Client: A phenylalanine on a helix stands out at this site on the CoA-binding protein of Veillonella montpellierensis. How does the nanobody meet it?

Target: MTIEEALKKDVVWAVLGATPKENKFGFKLYKRLKSYGYEVYPVNPNAEQVDGDICYSTLTDIPKVVDIVNVVVPEQVGVAAMSECEKLGISTVWLQPGADTDAVINAAKERNINVIIDCVLVQLP

Starting nanobody: QVKLEESGGGLVQAGGSLRLSCAASGRTSSIIFMGWFRQTPGKERELVAAINISNGRTHYADSVKGRFTISRDNAKSTVYLQMNSLKPEDTAVYYCAAIEDFDTDDYWGPGTQVTVSS

Predicted starting complex, target first:
Amino acid sequence: MTIEEALKKDVVWAVLGATPKENKFGFKLYKRLKSYGYEVYPVNPNAEQVDGDICYSTLTDIPKVVDIVNVVVPEQVGVAAMSECEKLGISTVWLQPGADTDAVINAAKERNINVIIDCVLVQLP
Amino acid sequence: QVKLEESGGGLVQAGGSLRLSCAASGRTSSIIFMGWFRQTPGKERELVAAINISNGRTHYADSVKGRFTISRDNAKSTVYLQMNSLKPEDTAVYYCAAIEDFDTDDYWGPGTQVTVSS
């Protein structure tokens, strides 16, 4: 999946690392996708809501098929998420600046997960 | 705590160059990301350039690709933004930001004004 394909309006997103804290990237990424009209689900085990929407503890808990995961979590959490994506059949991840460590990239590649390394805030100004 | 201080802003003619610096002080060893945002009146802050501290990978807004370069000095916890071929639309307050991890609040500098005259 290319960046152009990922930005089509029918693509279903999850933001792994979404947060209710309005100054944080995880909030801004979630809100930006939502404001552009994407179907997007926030994932954070430490939050019940993000921007007034129900937040899920894990990717598995999302009641919809997710096409792409926007990753904005620490390295160890990002690596673990690649195993969860593989189990769920999620074949594309979008690694934000700071989440794009070599360990996360390698974990995705080992599982045949397509990796986009870019920033949603750049692509959706 | 991490403290960020920007320097290098100012007034420059179109086509000119400026180099911004952002010095991080305090507990800097766990910073994973540093970057530059800019804000014009009536708009939200936009990402200009970012660098992953662990592997040096860089990210740029399309509007600045080929003109701006982010770099770092690992020995000093300092990042630089080299801004070449400046245009009047690059006029903004430029903010340095740092992320220590995704569980804490992000750190921001006070901002430095860049003004590009025609």

Consultant: That is target Phe25, numbering each chain sequentially rather than by an antibody scheme. Binder Phe33, Phe37 and Ile99 surround it, while CDR2 reaches target Asp100 and CDR3 lies along target Lys24. Every structure and outcome here is computed, not measured.

Client: The first trial is p.Phe102Trp, in CDR3. What happens?

Consultant: Predicted binding is weaker. The phenylalanine rests on target Val72, Val73 and Pro74, whereas tryptophan leaves the binder without a reliable placement. The larger ring may not fit.

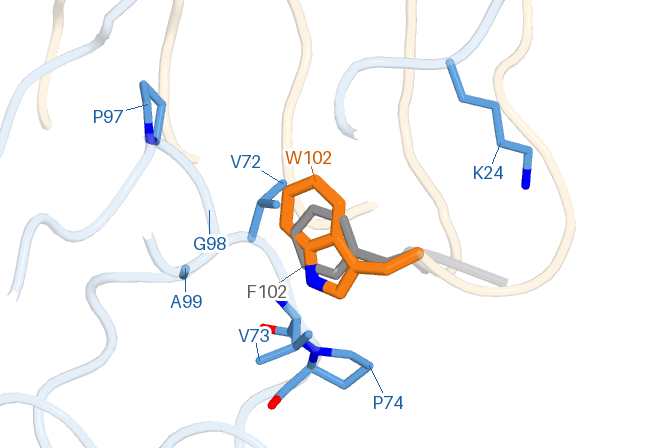
The p.Phe102Trp change, with the old side chain gray, the new one orange and target residues, including Val72, Val73 and Pro74, blue. Throughout, dashed lines are the polar contacts of just the one model drawn; the text follows the consensus of the predictions, so the two can differ.

Client: What about p.Asn52Ser, in CDR2?

Consultant: This is expected to be a stronger binder and becomes the incumbent, the design to build on. Serine keeps the hydrogen bond to target Asp100 and adds one to the backbone of target Gly98. Its shorter reach probably suits that loop, outweighing losses elsewhere, including binder Glu44's salt bridge to target Arg32.

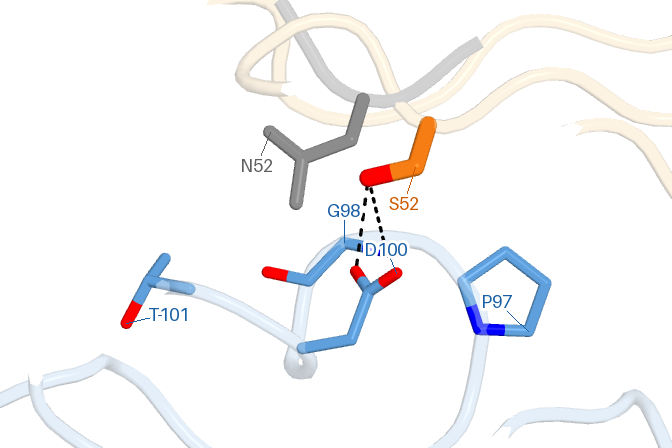
The p.Asn52Ser change beside target Gly98 and Asp100.

Client: And p.Asp103Ser/p.Thr104Ser/p.Asp105Asn, in CDR3?

Consultant: Predicted binding is about the same, so the incumbent stays. Binder positions 103 and 105 only graze target Lys24 before and after, and 104 bonds to it through the backbone, which serine also supplies.

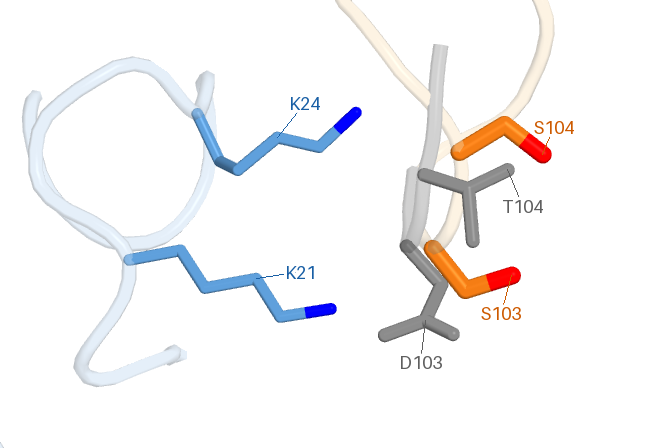
The p.Asp103Ser/p.Thr104Ser changes near target Lys21 and Lys24.

Client: How does p.Thr104Asn fare alone?

Consultant: It gives a weaker predicted binder. The backbone hydrogen bond to target Lys24 survives and neighbors even gain contacts, so the contacts do not explain the decline.

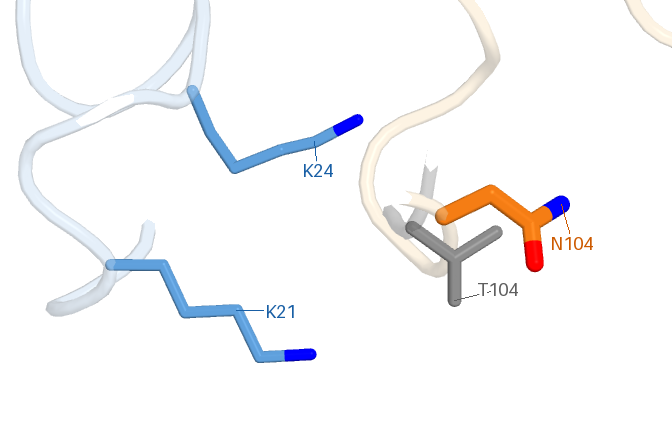
The p.Thr104Asn change with target Lys21 and Lys24.

Client: Further along CDR3, what does p.Asp106Tyr do?

Consultant: Binding is predicted to be weaker. Aspartate lies against target Lys24; tyrosine instead meets target Phe25 and Lys28, while binder Phe37 loses touch with Phe25. The rigid ring may sit awkwardly there.

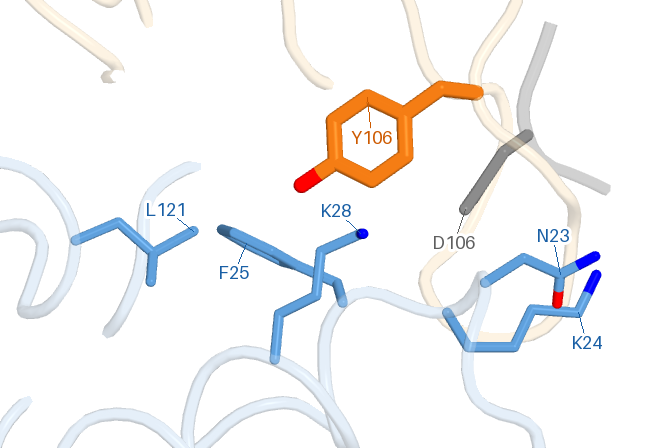
The p.Asp106Tyr change among target Lys24, Phe25 and Lys28.

Client: And p.Thr104Ile?

Consultant: Expect a weaker binder than the incumbent. Isoleucine also preserves the backbone bond to target Lys24. Both it and asparagine lack the hydroxyl of threonine and serine, which might matter, though no contact shows why.

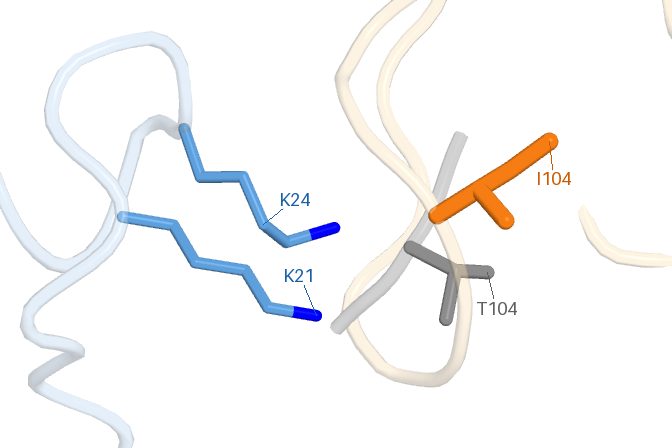
The p.Thr104Ile change near target Lys21 and Lys24.

Client: Back in CDR2, what comes of p.Ser52Arg?

Consultant: Predicted binding is much weaker. Serine's hydrogen bonds to target Gly98 and Asp100 give way to an uncertain binding arrangement. Arginine complements aspartate in charge, but is probably too long for this space.

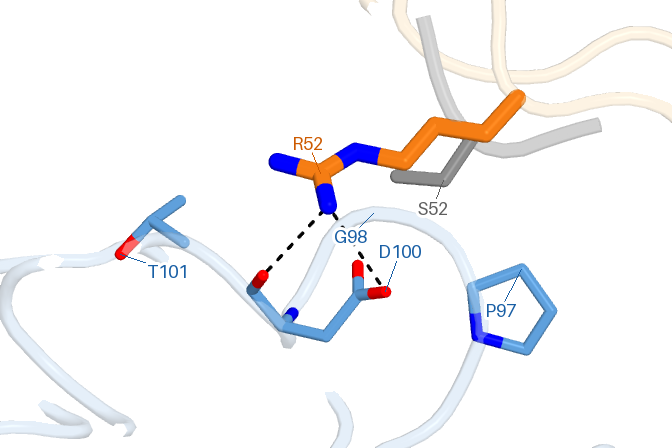
The p.Ser52Arg change with target Gly98 and Asp100.

Client: What about p.Phe33Leu/p.Ala50Ser/p.Ser54Arg, across CDR1 and CDR2?

Consultant: That is expected to be a far weaker binder. In the incumbent, Phe33 presses on target Phe25 and Pro97, binder Ala50 has no steady partner, and binder Ser54 brushes target Thr101. The variant cannot be placed with confidence, and no single change can be blamed.

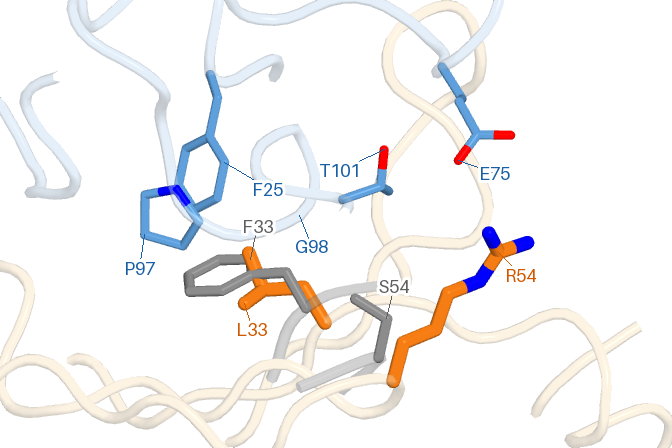
The p.Phe33Leu/p.Ser54Arg changes with target Phe25, Pro97 and Thr101.

Client: How does p.Asp106Met turn out?

Consultant: Predicted binding is much stronger, making this the incumbent. Where aspartate leans on target Lys24, methionine lies against target Asn23 and Lys28, and its backbone hydrogen-bonds to Asn23. Binder Asp105 and Trp108 also reach Asn23, and binder Phe102 replaces Phe37 against target Phe25, although binder Thr104 loses its bond to Lys24. A flexible, uncharged side chain plausibly lets CDR3 settle more favorably.

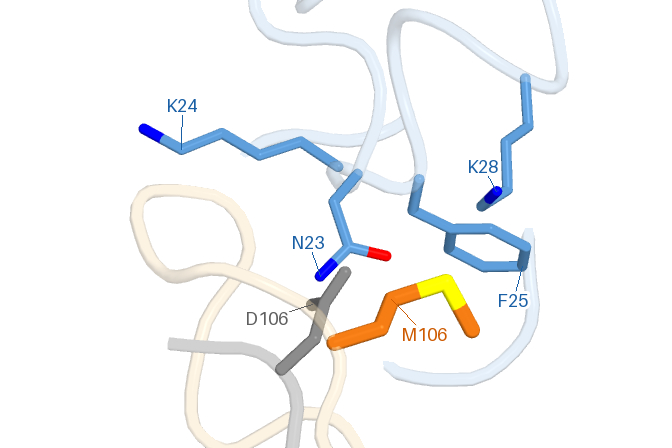
The p.Asp106Met change among target Asn23, Lys24, Phe25 and Lys28.

Client: And p.Phe33Met/p.Asn55Ser/p.Ile99Val, one in each CDR?

Consultant: Together they make a stronger predicted binder, and all three carry forward. Binder Met33 still touches target Phe25 and Pro97, and binder Val99 stays on Phe25. Binder Ser55 keeps a hydrogen bond to target Asp100 but loses the one to its backbone, while binder Ser54 gains a bond to the backbone of target Gly98. Smaller side chains may allow a closer fit, but the credit cannot be divided.

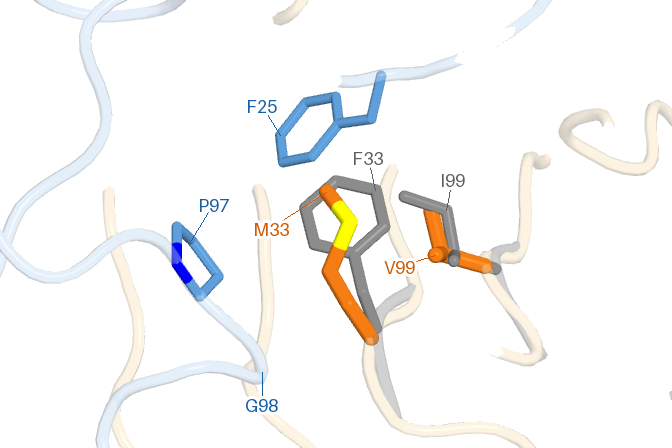
The p.Phe33Met/p.Ile99Val changes beside target Phe25 and Pro97.

Client: What does p.Ala50Leu do in CDR2?

Consultant: It leaves predicted binding far weaker. Alanine just skims target Pro97, whereas leucine reaches target Cys119. Despite that new contact, the added bulk may wedge the surfaces apart.

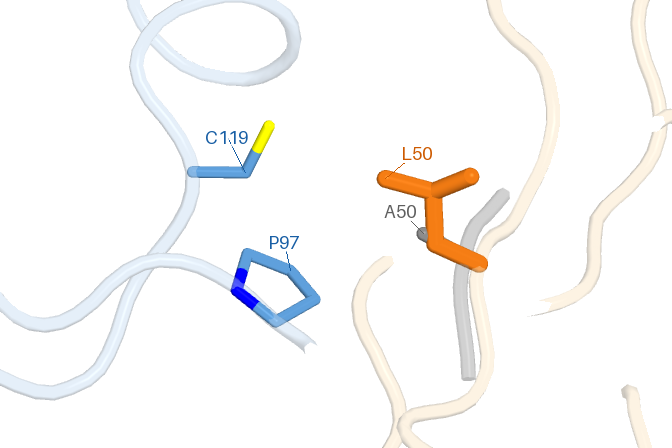
The p.Ala50Leu change with target Pro97 and Cys119.

Client: How about p.Arg57Asp/p.His59Phe/p.Thr104Phe, spanning CDR2 and CDR3?

Consultant: The result is expected to be a weaker binder. Binder Arg57 forms a salt bridge with target Asp100 and bonds to its backbone; aspartate puts like charges together instead. Binder Phe59 keeps histidine's partners, and binder Phe104 gains broad contact, including target Phe25 and Val72. Repulsion may outweigh those gains, though this trial does not isolate it.

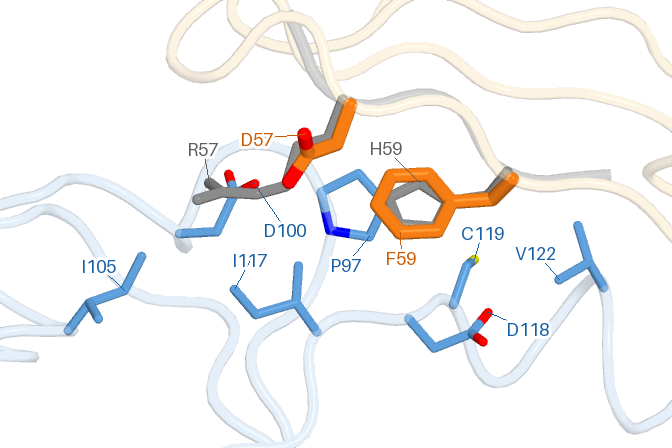
The p.Arg57Asp/p.His59Phe changes near target Pro97, Asp100 and Ile117.

Client: And p.Thr58Ala, in CDR2?

Consultant: Predicted binding is essentially unchanged, and the incumbent remains. Neither residue has a steady contact with the target. Binder Ser54 loses its hold on target Gly98, at no evident cost.

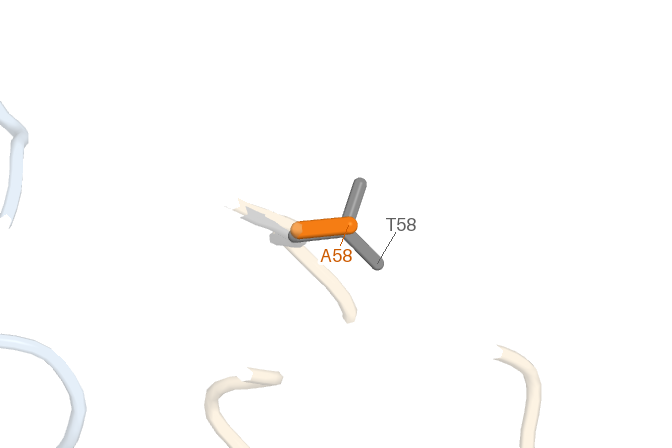
The p.Thr58Ala change, with no target residue close enough to draw.

Client: What follows from p.Met33Val, in CDR1?

Consultant: Expected binding is comparable, so methionine stays. Valine retains target Pro97 but no longer reaches target Phe25, suggesting that this position need not touch both.

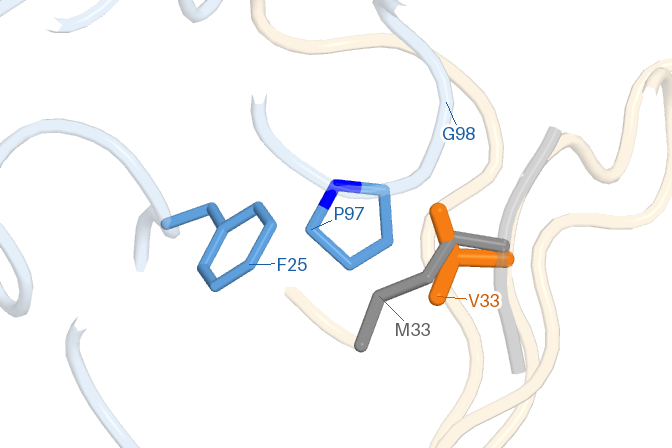
The p.Met33Val change beside target Phe25 and Pro97.

Client: What about p.Ile32Gln/p.Arg57Tyr/p.Met106Gln, across all three CDRs?

Consultant: Predicted binding is much weaker, and the nanobody sits differently. Binder position 32 moves from target Gly98 to Pro45 and Asn46, position 57 from target Asp100 and Ile117 to Ala80 and Ser83, and position 106 from target Asn23, Phe25 and Lys28 to Pro74 and Gln76. Several anchors may be lost at once, but their separate effects are unknown.

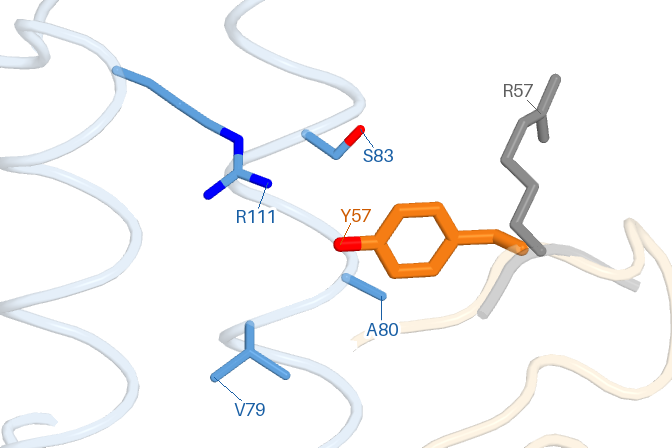
The p.Arg57Tyr change, with the old binder laid onto the new pose, near target Ala80 and Ser83.

Client: And p.Ser54Gly/p.Thr58Ala/p.Thr104Ser, in CDR2 and CDR3?

Consultant: The prediction is level with the incumbent, which stays. Glycine gives up serine's contacts with target Gly98, binder position 58 remains without a partner, and 104 still only grazes target Lys24. Binder Asp105 gains a hydrogen bond to target Asn23, possibly offsetting any loss.

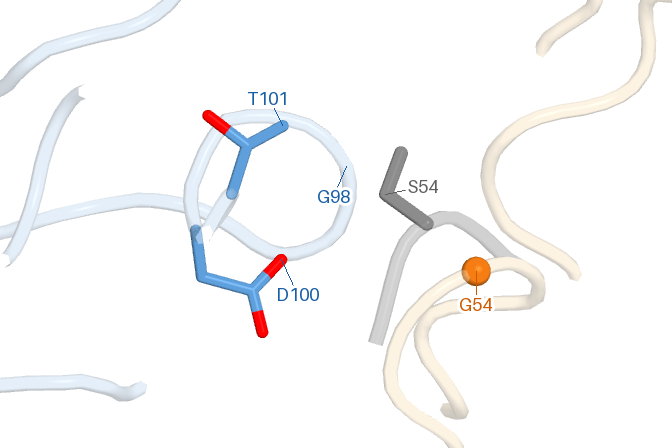
The p.Ser54Gly change near target Gly98, Asp100 and Thr101.

Client: How does p.Met106Tyr fare?

Consultant: It is expected to be a much weaker binder. Tyrosine keeps the backbone bond with target Asn23 and the contacts with target Phe25 and Lys28, so these do not explain the drop. Since tyrosine also fares worse than aspartate here, its bulk or rigidity may be responsible.

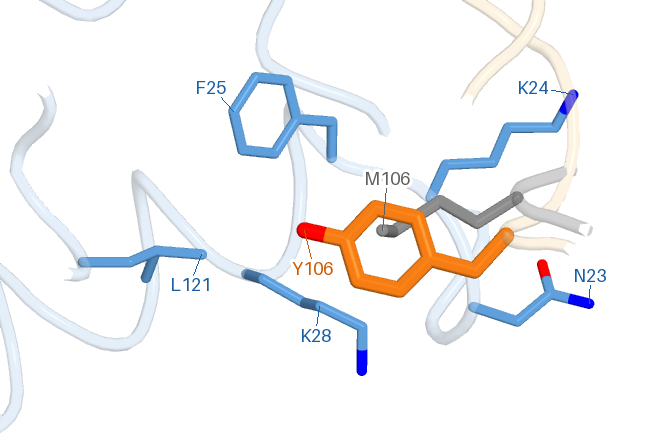
The p.Met106Tyr change among target Asn23, Phe25 and Lys28.

Client: Which design is best overall?

Consultant: The one carrying p.Phe33Met/p.Asn52Ser/p.Asn55Ser/p.Ile99Val/p.Asp106Met. Its predicted binding is much stronger than the starting nanobody's, and its interface is modelled with confidence.

Final nanobody: QVKLEESGGGLVQAGGSLRLSCAASGRTSSIIMMGWFRQTPGKERELVAAISISSGRTHYADSVKGRFTISRDNAKSTVYLQMNSLKPEDTAVYYCAAVEDFDTDMYWGPGTQVTVSS

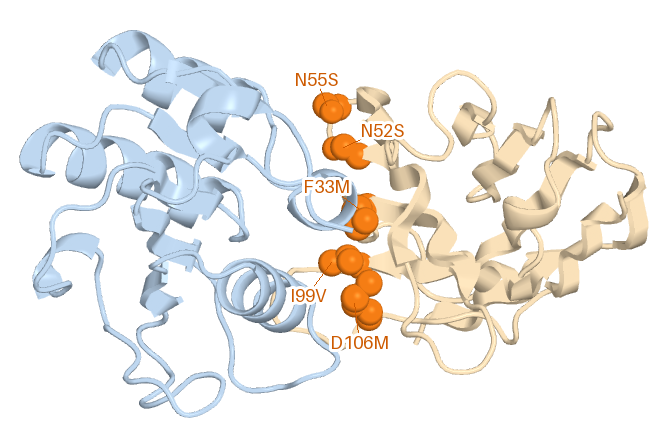
The whole final complex, with the target pale blue, the binder pale orange and side chains that differ from the start as orange spheres.

Client: So what does this target want from a binder?

Consultant: The predictions favor nonpolar side chains around target Phe25, supplied by binder Met33, Val99, Phe102 and Met106. Flexible methionine at 106 brings the clearest single gain, with its backbone paired to target Asn23, while position 33 also accepts valine.

At the target loop from Pro97 to Asp100, they favor small hydrogen-bonding residues, especially binder Ser52, accompanied by Ser55 and positively charged Arg57. Alongside, binder His59 covers target Pro97 and Ile117, and framework Leu47 meets target Leu121 and Val122.

They disfavor bulk at binder positions 50 and 52, tryptophan at 102, asparagine or isoleucine at 104, tyrosine at 106, and probably a negative charge facing target Asp100. Extra contacts alone do not ensure stronger predicted binding; the size and shape of the side chain making them appear to matter more.